# Mutations in a minibinder against an IrrE N-terminal-like domain protein

The binder covers a surface made up of an exposed β-strand edge, a hydrophobic patch beside it, a cluster of lysines and the first turns of a nearby helix. This surface belongs to an IrrE N-terminal-like domain-containing protein from a viral metagenome, and the binder is a 74-residue miniprotein. All structures and binding effects described here are predicted by computation, and none has been measured.

Target sequence: MIKKTKKWDIRCPKKLKEMFPKEERRGYYYKVNNNTALKIVKILSKEYGIKPPKIAKIERNIGANAMYDFNTKTIFLYSRNHMKSVFHEFYHHLDNMTNRKYDSDDRSGGDTSLAWQFADLMWEKFTEK

Starting binder sequence: MLTPDEIEDLEDAKALVELTKKMINDPKVKELKITLPDPENSTKYIIPSLAPYIKSVRQTDDGVEIVYKPYPNQ

Modelled complex:
């Protein structure tokens, strides 16, 4: 059975693709540093017409790749970050900044399955030929 | 006079200060190291607000690195 994801307003800007060589966009584990993550979220925020989130790196390897804090509007990145994790946390920011305009559910505790669906779809568009 | 964006940034920074104190006081944390890519906010608000908890500050190519004292004795 092919997994059917929710229909989303997925906008992968051309400027985001231009930051990365096409061959680097193919990996499952495209890793980003703080400055690159900030550039990514600024490009995405401009596309969606919202103020960008803040980025902070935490030096702890606790098995999580990232988190988003709603009160500080900050994406916290752990030592080893995937671009898909940045997309995941950006979804939480988009939801926060638009009062659930991009996710019609009631935000029952920041359901990570919806954020992963967004991240998967954004990654698919990012890696398209 | 502060703009609406500047007011929001200040409130977010105040919230970050309080979150950072909560993380520092977690007894499972031996050393907290946070790197902030925006040095202006770090310099003007975050570092002064958290000065008693700070072990070191340095500039890096990935932002301002702040190391906090474990179990700060305040």
């Amino acid at each position: 059975m092919i997994k059917k994801t929710k229909k989303w307003d997925i906008r992968c800007p051309k400027k985001l693709k231009e930051m990365f060589p096409k061959e680097e966009r193919r990996g499952y584990y495209y890793k980003v540093n703080n400055n690159t993550a900030l550039k990514i979220v600024k490009i995405l925020s401009k596309e969606y017409g919202i103020k960008p989130p803040k980025i902070a790196k935490i030096e702890r390897n606790i098995g999580a790749n990232a988190m988003y804090d709603f009160n500080t509007k900050t994406i916290f990145l752990y030592s080893r970050n995937h671009m898909k994790s940045v997309f995941h946390e950006f979804y939480h920011h988009l939801d926060n900044m638009t009062n659930r305009k991009y996710d019609s559910d009631d935000r029952s505790g920041g359901d990570t399955s919806l954020a992963w669906q967004f991240a998967d779809l954004m990654w698919e568009k990012f890696t398209e030929k | 006079m502060l703009t609406p964006d500047e007011i929001e940034d200040l409130e977010d920074a105040k919230a970050l200060v309080e979150l950072t104190k909560k993380m520092i006081n977690d007894p499972k944390v031996k050393e907290l190291k946070i790197t902030l890519p925006d040095p202006e906010n770090s310099t003007k608000y975050i570092i002064p607000s958290l000065a008693p908890y700070i072990k070191s500050v340095r500039q890096t190519d990935d932002g301002v690195e702040i190391v906090y004292k474990p179990y700060p004795n305040q």

In the starting model, the binder's first helix presents E8, D9 and D12 to the lysine cluster, which consists of target K51, K54 and K73. Further along that helix, L16, L19 and M23 gather around target F76. The binder's first strand pairs with the target strand through backbone hydrogen bonds to K57 and E59. Binder loop residues P37, D61 and D62 meet the target helix that begins at N34.

## Variants

1. The combination L16F, L36V, P37N and D61E is predicted to impair binding severely relative to the starting design. Before mutation, binder L16 rests against target F76, binder L36 against target A56, and binder P37 against target N34, L38 and I55, while the backbone of binder D61 hydrogen-bonds to target N35. The variant cannot be placed reliably on the target, so its contacts are unknown, and the loss cannot be assigned to any one mutation.

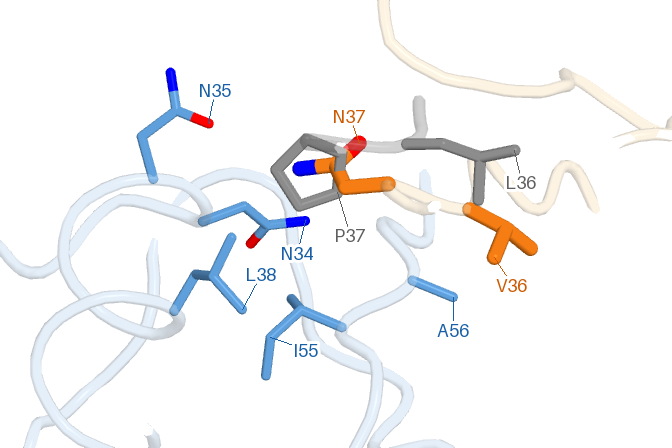
P37N and L36V near target N34, L38, I55 and A56, with old side chains in gray, new ones in orange and target residues in blue. Here and below, any dashes link polar atoms that lie close in one sampled model; the text follows the consensus of the predictions, so the two can differ.

2. Together, V29Q, K33R, L36I and D62S are predicted to impair binding greatly. In the starting design, binder V29 only grazes target R60, while binder K33 pairs its backbone with target E59. Binder L36 contacts target A56, and binder D62 hydrogen-bonds to the backbone of target N34 and N35. No dependable model of the new complex emerges, and the damage could arise in either the strand or the loops.

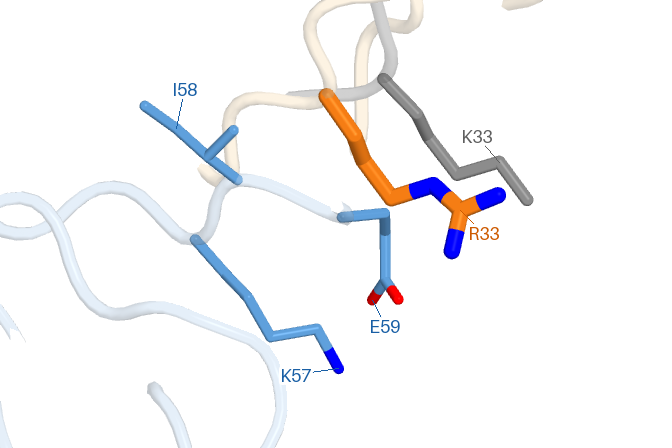
K33R beside target K57, I58 and E59, with the variant superimposed on the earlier design's pose.

3. L19E is predicted to impair binding sharply. Binder L19, on the first helix, lies against target D69 and F76. Glutamate would put a negative charge next to an aspartate and take hydrophobic cover away from an aromatic ring. This is a plausible cause, although the variant's position on the target is too uncertain to confirm it.

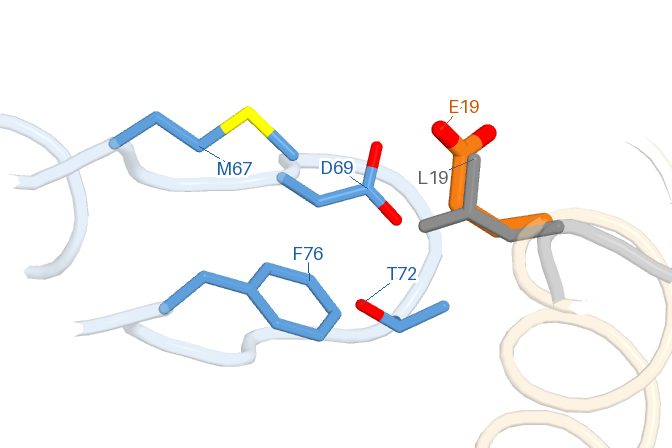
L19E with target M67, D69, T72 and F76.

4. L19H is predicted to impair binding, though by less than L19E. Histidine is mostly uncharged and would avoid repelling target D69, but it is more polar than leucine and has a different shape to fit against target F76. The bound arrangement is again unresolved. Taken together, the two substitutions suggest that this site prefers an aliphatic side chain.

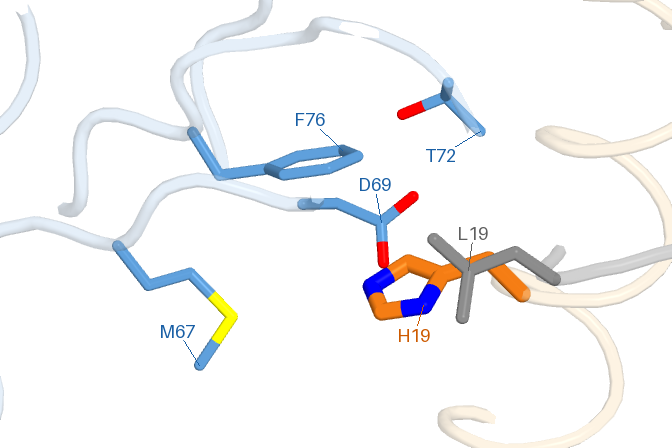
L19H with target M67, D69, T72 and F76.

5. E8A is predicted to impair binding. Binder E8 forms salt bridges with target K51 and K73, whereas alanine makes only glancing contact with K51. The neighbouring bridge from binder D9 to target K54 disappears as well. The likely cost is weaker charge pairing between the acidic face of the helix and the lysine cluster.

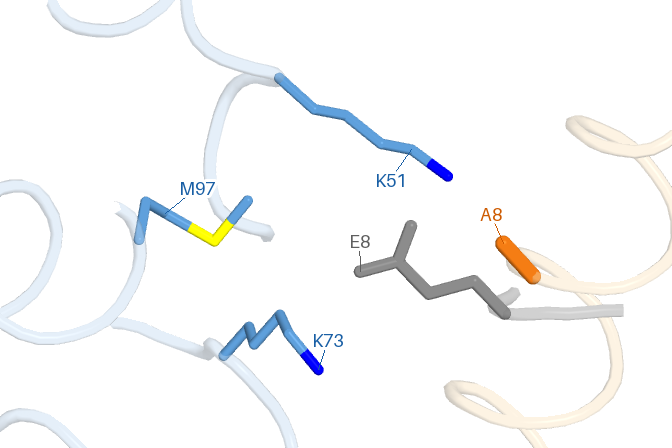
E8A near target K51, K73 and M97.

6. For D62N, the prediction is a large impairment of binding. Binder D62 sits against target N33 and N34 and hydrogen-bonds to the backbone of N34 and N35, where the target helix begins. Helix N-termini expose backbone NH groups and generally favor a nearby negative charge. Asparagine has nearly the same shape as aspartate, which points to the lost charge as the cause, but there is no trustworthy model of its contacts.

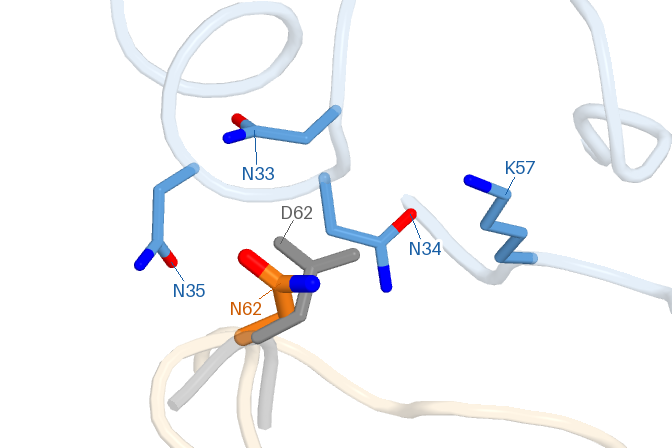
D62N with target N33, N34, N35 and K57.

7. The set E8Q, L19N, M23I and D62H is predicted to impair binding heavily. It removes the acids that face target K51 and K73 and the start of the target helix, and it puts a polar group beside target F76. It also replaces binder M23, which lies across target I58 and F76. The variant finds no well-defined placement. The earlier single mutations make positions 8, 19 and 62 reasonable suspects, while the effect of M23I cannot be separated.

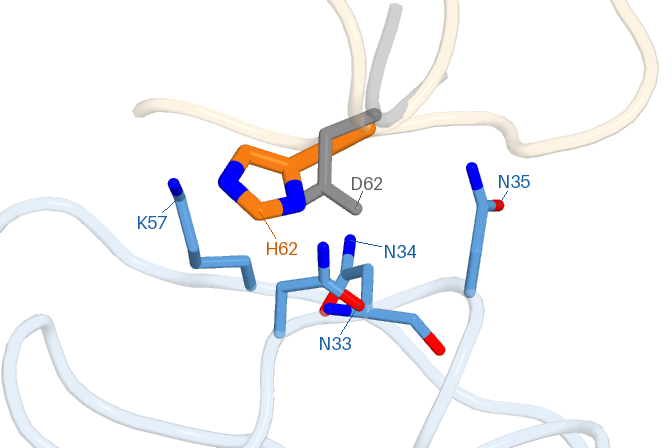
D62H near target N33, N34, N35 and K57, with the variant overlaid on the earlier design's pose.

8. L16Y is predicted to impair binding strongly. Binder L16 makes a nonpolar contact with target F76, and the tyrosine variant cannot be positioned with any certainty. One possibility is that the site has neither room nor a hydrogen-bonding partner for the hydroxyl at the tip of the ring.

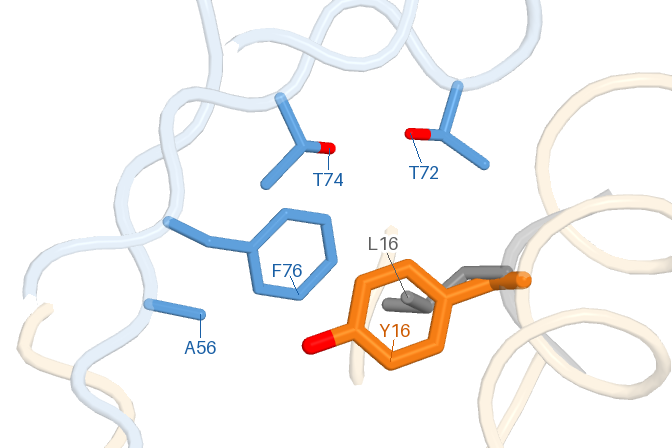
L16Y with target A56, T72, T74 and F76.

9. T35F is predicted to leave binding about the same. Binder T35 uses its backbone to hydrogen-bond with target N34 and K57. With phenylalanine the binder shifts, so that the ring lies against target N34, N35 and I55 and the backbone pairs with I55. Binder L16 now reaches target K54, binder V29 reaches target I58, and binder K30 pairs with target E59. However, the salt bridges from binder E8 to target K51 and from binder D9 and D12 to target K54 are lost. Gains and losses appear to cancel, and the mutation is not kept.

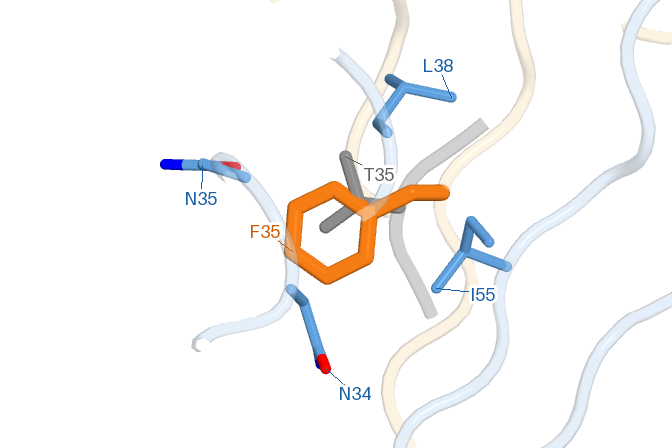
T35F near target N34, N35, L38 and I55, with the old binder superimposed on the new pose.

10. E8K is predicted to impair binding severely. It places a positive charge where binder E8 bridges target K51 and K73, and no reliable complex results. The penalty exceeds that of E8A, as expected if alanine merely removes an attraction and lysine adds a repulsion.

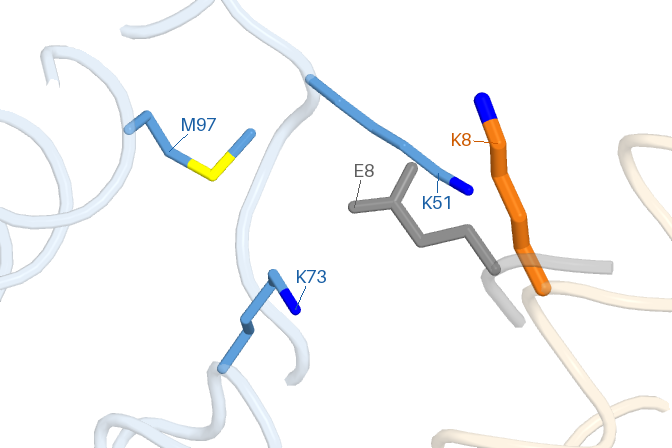
E8K near target K51, K73 and M97.

11. Combining A15H, L16S, L19D and L36A is predicted to impair binding greatly. All four original binder side chains are nonpolar: A15 touches target T72, L16 and L19 flank target F76, and L36 meets target A56. The replacements would strip away much of that hydrophobic surface and bring an acid close to target D69. The binding geometry is undetermined, as is each mutation's share of the loss.

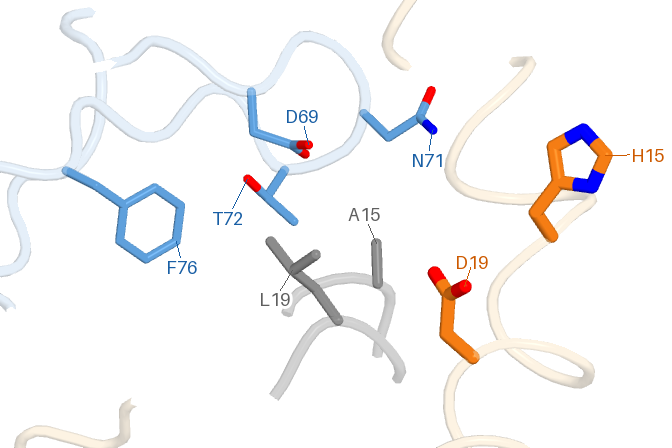
A15H and L19D near target D69, N71, T72 and F76, with the variant overlaid on the earlier design's pose.

12. D62S alone is predicted to impair binding by a wide margin. Serine can hydrogen-bond, but it is short and neutral, and the variant has no clear bound orientation. As with D62N, the result suggests that the backbone of target N34 and N35 is best met by a carboxylate. This mutation could by itself account for the outcome of variant 2.

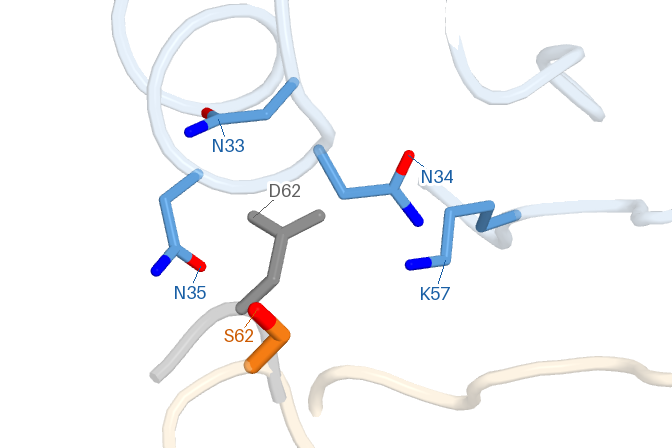
D62S with target N33, N34, N35 and K57.

13. On its own, L36A is predicted to impair binding sharply. Binder L36, in the first strand, contacts target A56. In this design, trimming it to a methyl group may remove that contact or loosen the binder's own fold. Without a reliable complex, the two explanations cannot be told apart. The starting design remains the best design so far.

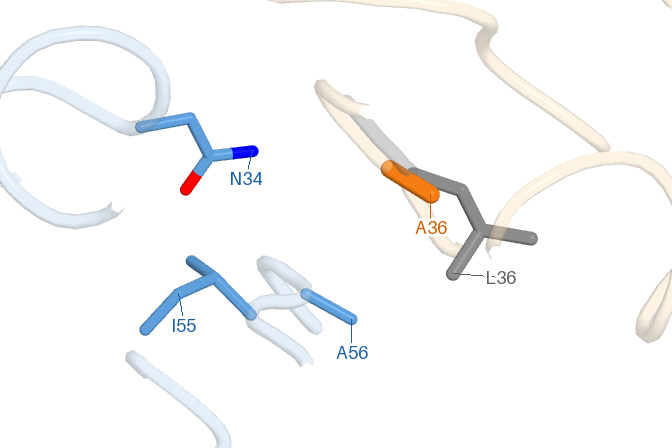
L36A with target N34, I55 and A56.

14. P37L is predicted to improve binding. Leucine keeps the proline's contacts with target N34, L38 and I55, adds target A56, and forms a backbone hydrogen bond with I55. Proline has no backbone NH, so replacing it plausibly lets the strand pairing extend. Elsewhere, binder A15 gains contact with target N71, and binder D38 forms a salt bridge with target K42. The binder gives up the hydrogen bond from T35 to target N34, along with the contacts of L36 with target A56 and of D62 with target N33. P37L is carried forward in the best design so far.

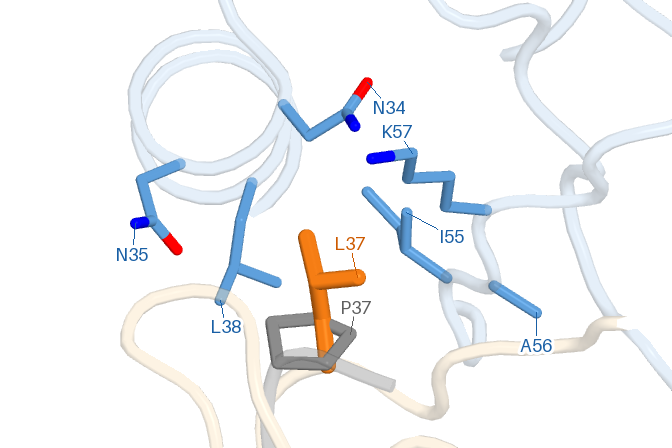
P37L with target N34, L38, I55 and A56.

15. L16Y, now added to the P37L design, is predicted to impair binding strongly. Tyrosine touches target T72 and F76, just as leucine does in this background. Binder M23 gains contact with target F76 and binder S42 with target K54, while binder D9 loses its salt bridge to target K54 and binder D12 its contact with target T72. These exchanges do not readily explain so large an effect, but tyrosine is now disfavored in two backgrounds.

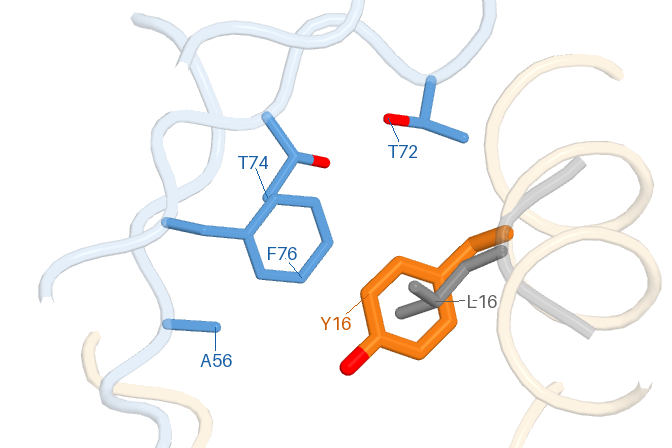
L16Y with target A56, T72, T74 and F76.

16. L37I is predicted to improve binding over the P37L design. Isoleucine retains the backbone hydrogen bond with target I55 and the contacts with target N34, L38 and I55. It no longer reaches target A56, and a salt bridge between binder D62 and target K57 is lost. The contacts therefore do not explain the gain, although a β-branched residue may favor the extended backbone needed for strand pairing. This variant becomes the best design so far.

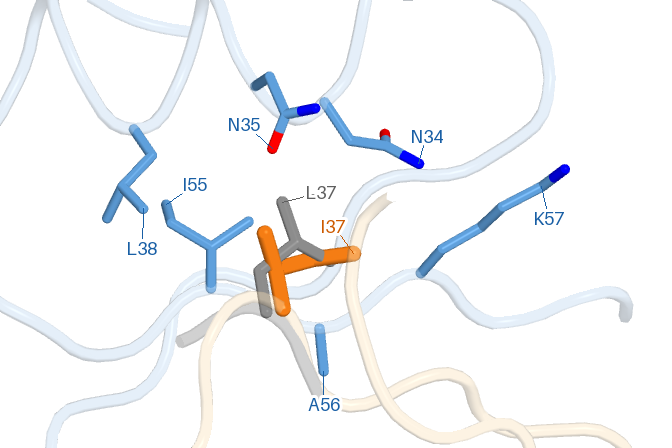
L37I with target N34, L38, I55 and A56.

17. The combination L16F, L36P, I37L and D38F is predicted to improve binding. Binder F16 keeps the contacts with target T72 and F76, and binder P36, like the leucine it replaces, only brushes target I55 and A56. Binder L37 lies against target N34, N35 and L38 and preserves the backbone bond to I55. The contacts change most at binder position 38, where aspartate touches target L38 and bridges to K42, but phenylalanine settles among target K54, I55, A56 and T74. Binder V29 also gains contact with target I62, and the backbones of binder T35 and D61 bond to target N34 and N35, respectively. Burial of the F38 ring may contribute, but no variant isolates it. All four mutations pass into the best design so far.

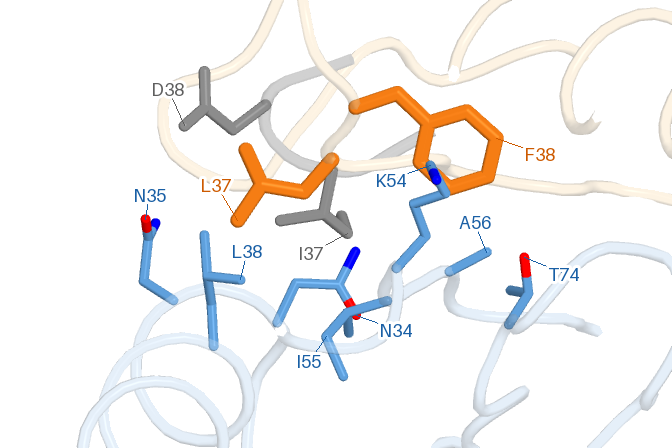
I37L and D38F with target N34, N35, L38, K54, I55, A56 and T74.

18. Together, D9L, D12V, L37P and D61E are predicted to impair binding severely. Binder D9 bridges to target K51 and K54, and binder D12 to target K54 and K73, and nonpolar replacements cannot form these salt bridges. Proline at binder position 37 would remove the NH available for pairing with target I55, while D61E alters a residue whose backbone bonds to target N35. The variant cannot be modelled reliably on the target, so these causes remain inferences, and none of the mutations is kept.

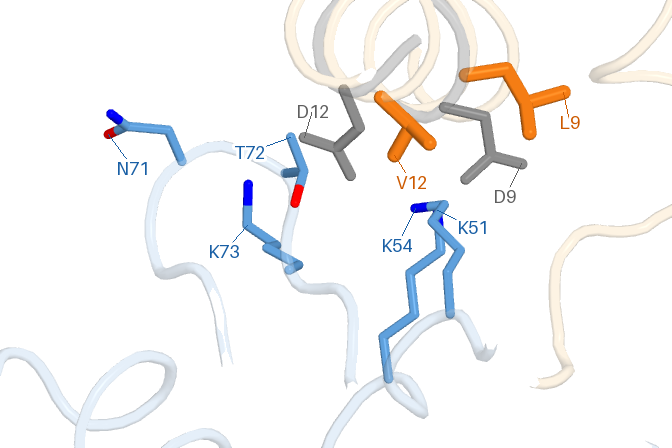
D12V and D9L near target K51, K54, T72 and K73, with the variant superimposed on the earlier design's pose.

## Final design

The best design overall is variant 17, which differs from the start by L16F, L36P, P37L and D38F. It is predicted to bind far better than the starting design, and its interface is modelled with confidence.

Final binder sequence: MLTPDEIEDLEDAKAFVELTKKMINDPKVKELKITPLFPENSTKYIIPSLAPYIKSVRQTDDGVEIVYKPYPNQ

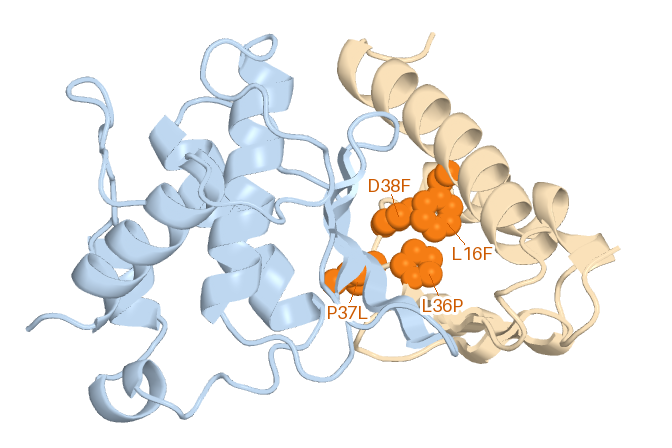
The whole final complex, with the target in pale blue, the binder in pale orange and the side chains that differ from the start as orange spheres.

## What the target wants from a binder

The predictions favor acidic side chains in two places. Binder E8, D9 and D12 pair with target K51, K54 and K73, although only E8 is tested alone. Binder D62 meets the start of the target helix, where neither asparagine nor serine substitutes for it.

Around target F76, the predictions favor nonpolar side chains, namely leucine at binder position 19 and leucine or phenylalanine at 16. Along the target strand, they favor backbone pairing from binder positions 33, 35 and 37 to target E59, K57 and I55, with leucine or isoleucine at 37 covering target N34 and L38. Phenylalanine at binder positions 16 and 38 and proline at 36 belong to the best design, but are supported only as part of a group.

The changes the predictions advise against are removing or reversing the charge at binder position 8, neutralizing 62, placing tyrosine at 16, and putting a polar or acidic residue at 19. Alanine at 36 is also disfavored, at least in the starting background, as is proline at 37, where a free backbone NH appears to extend the pairing with the target strand.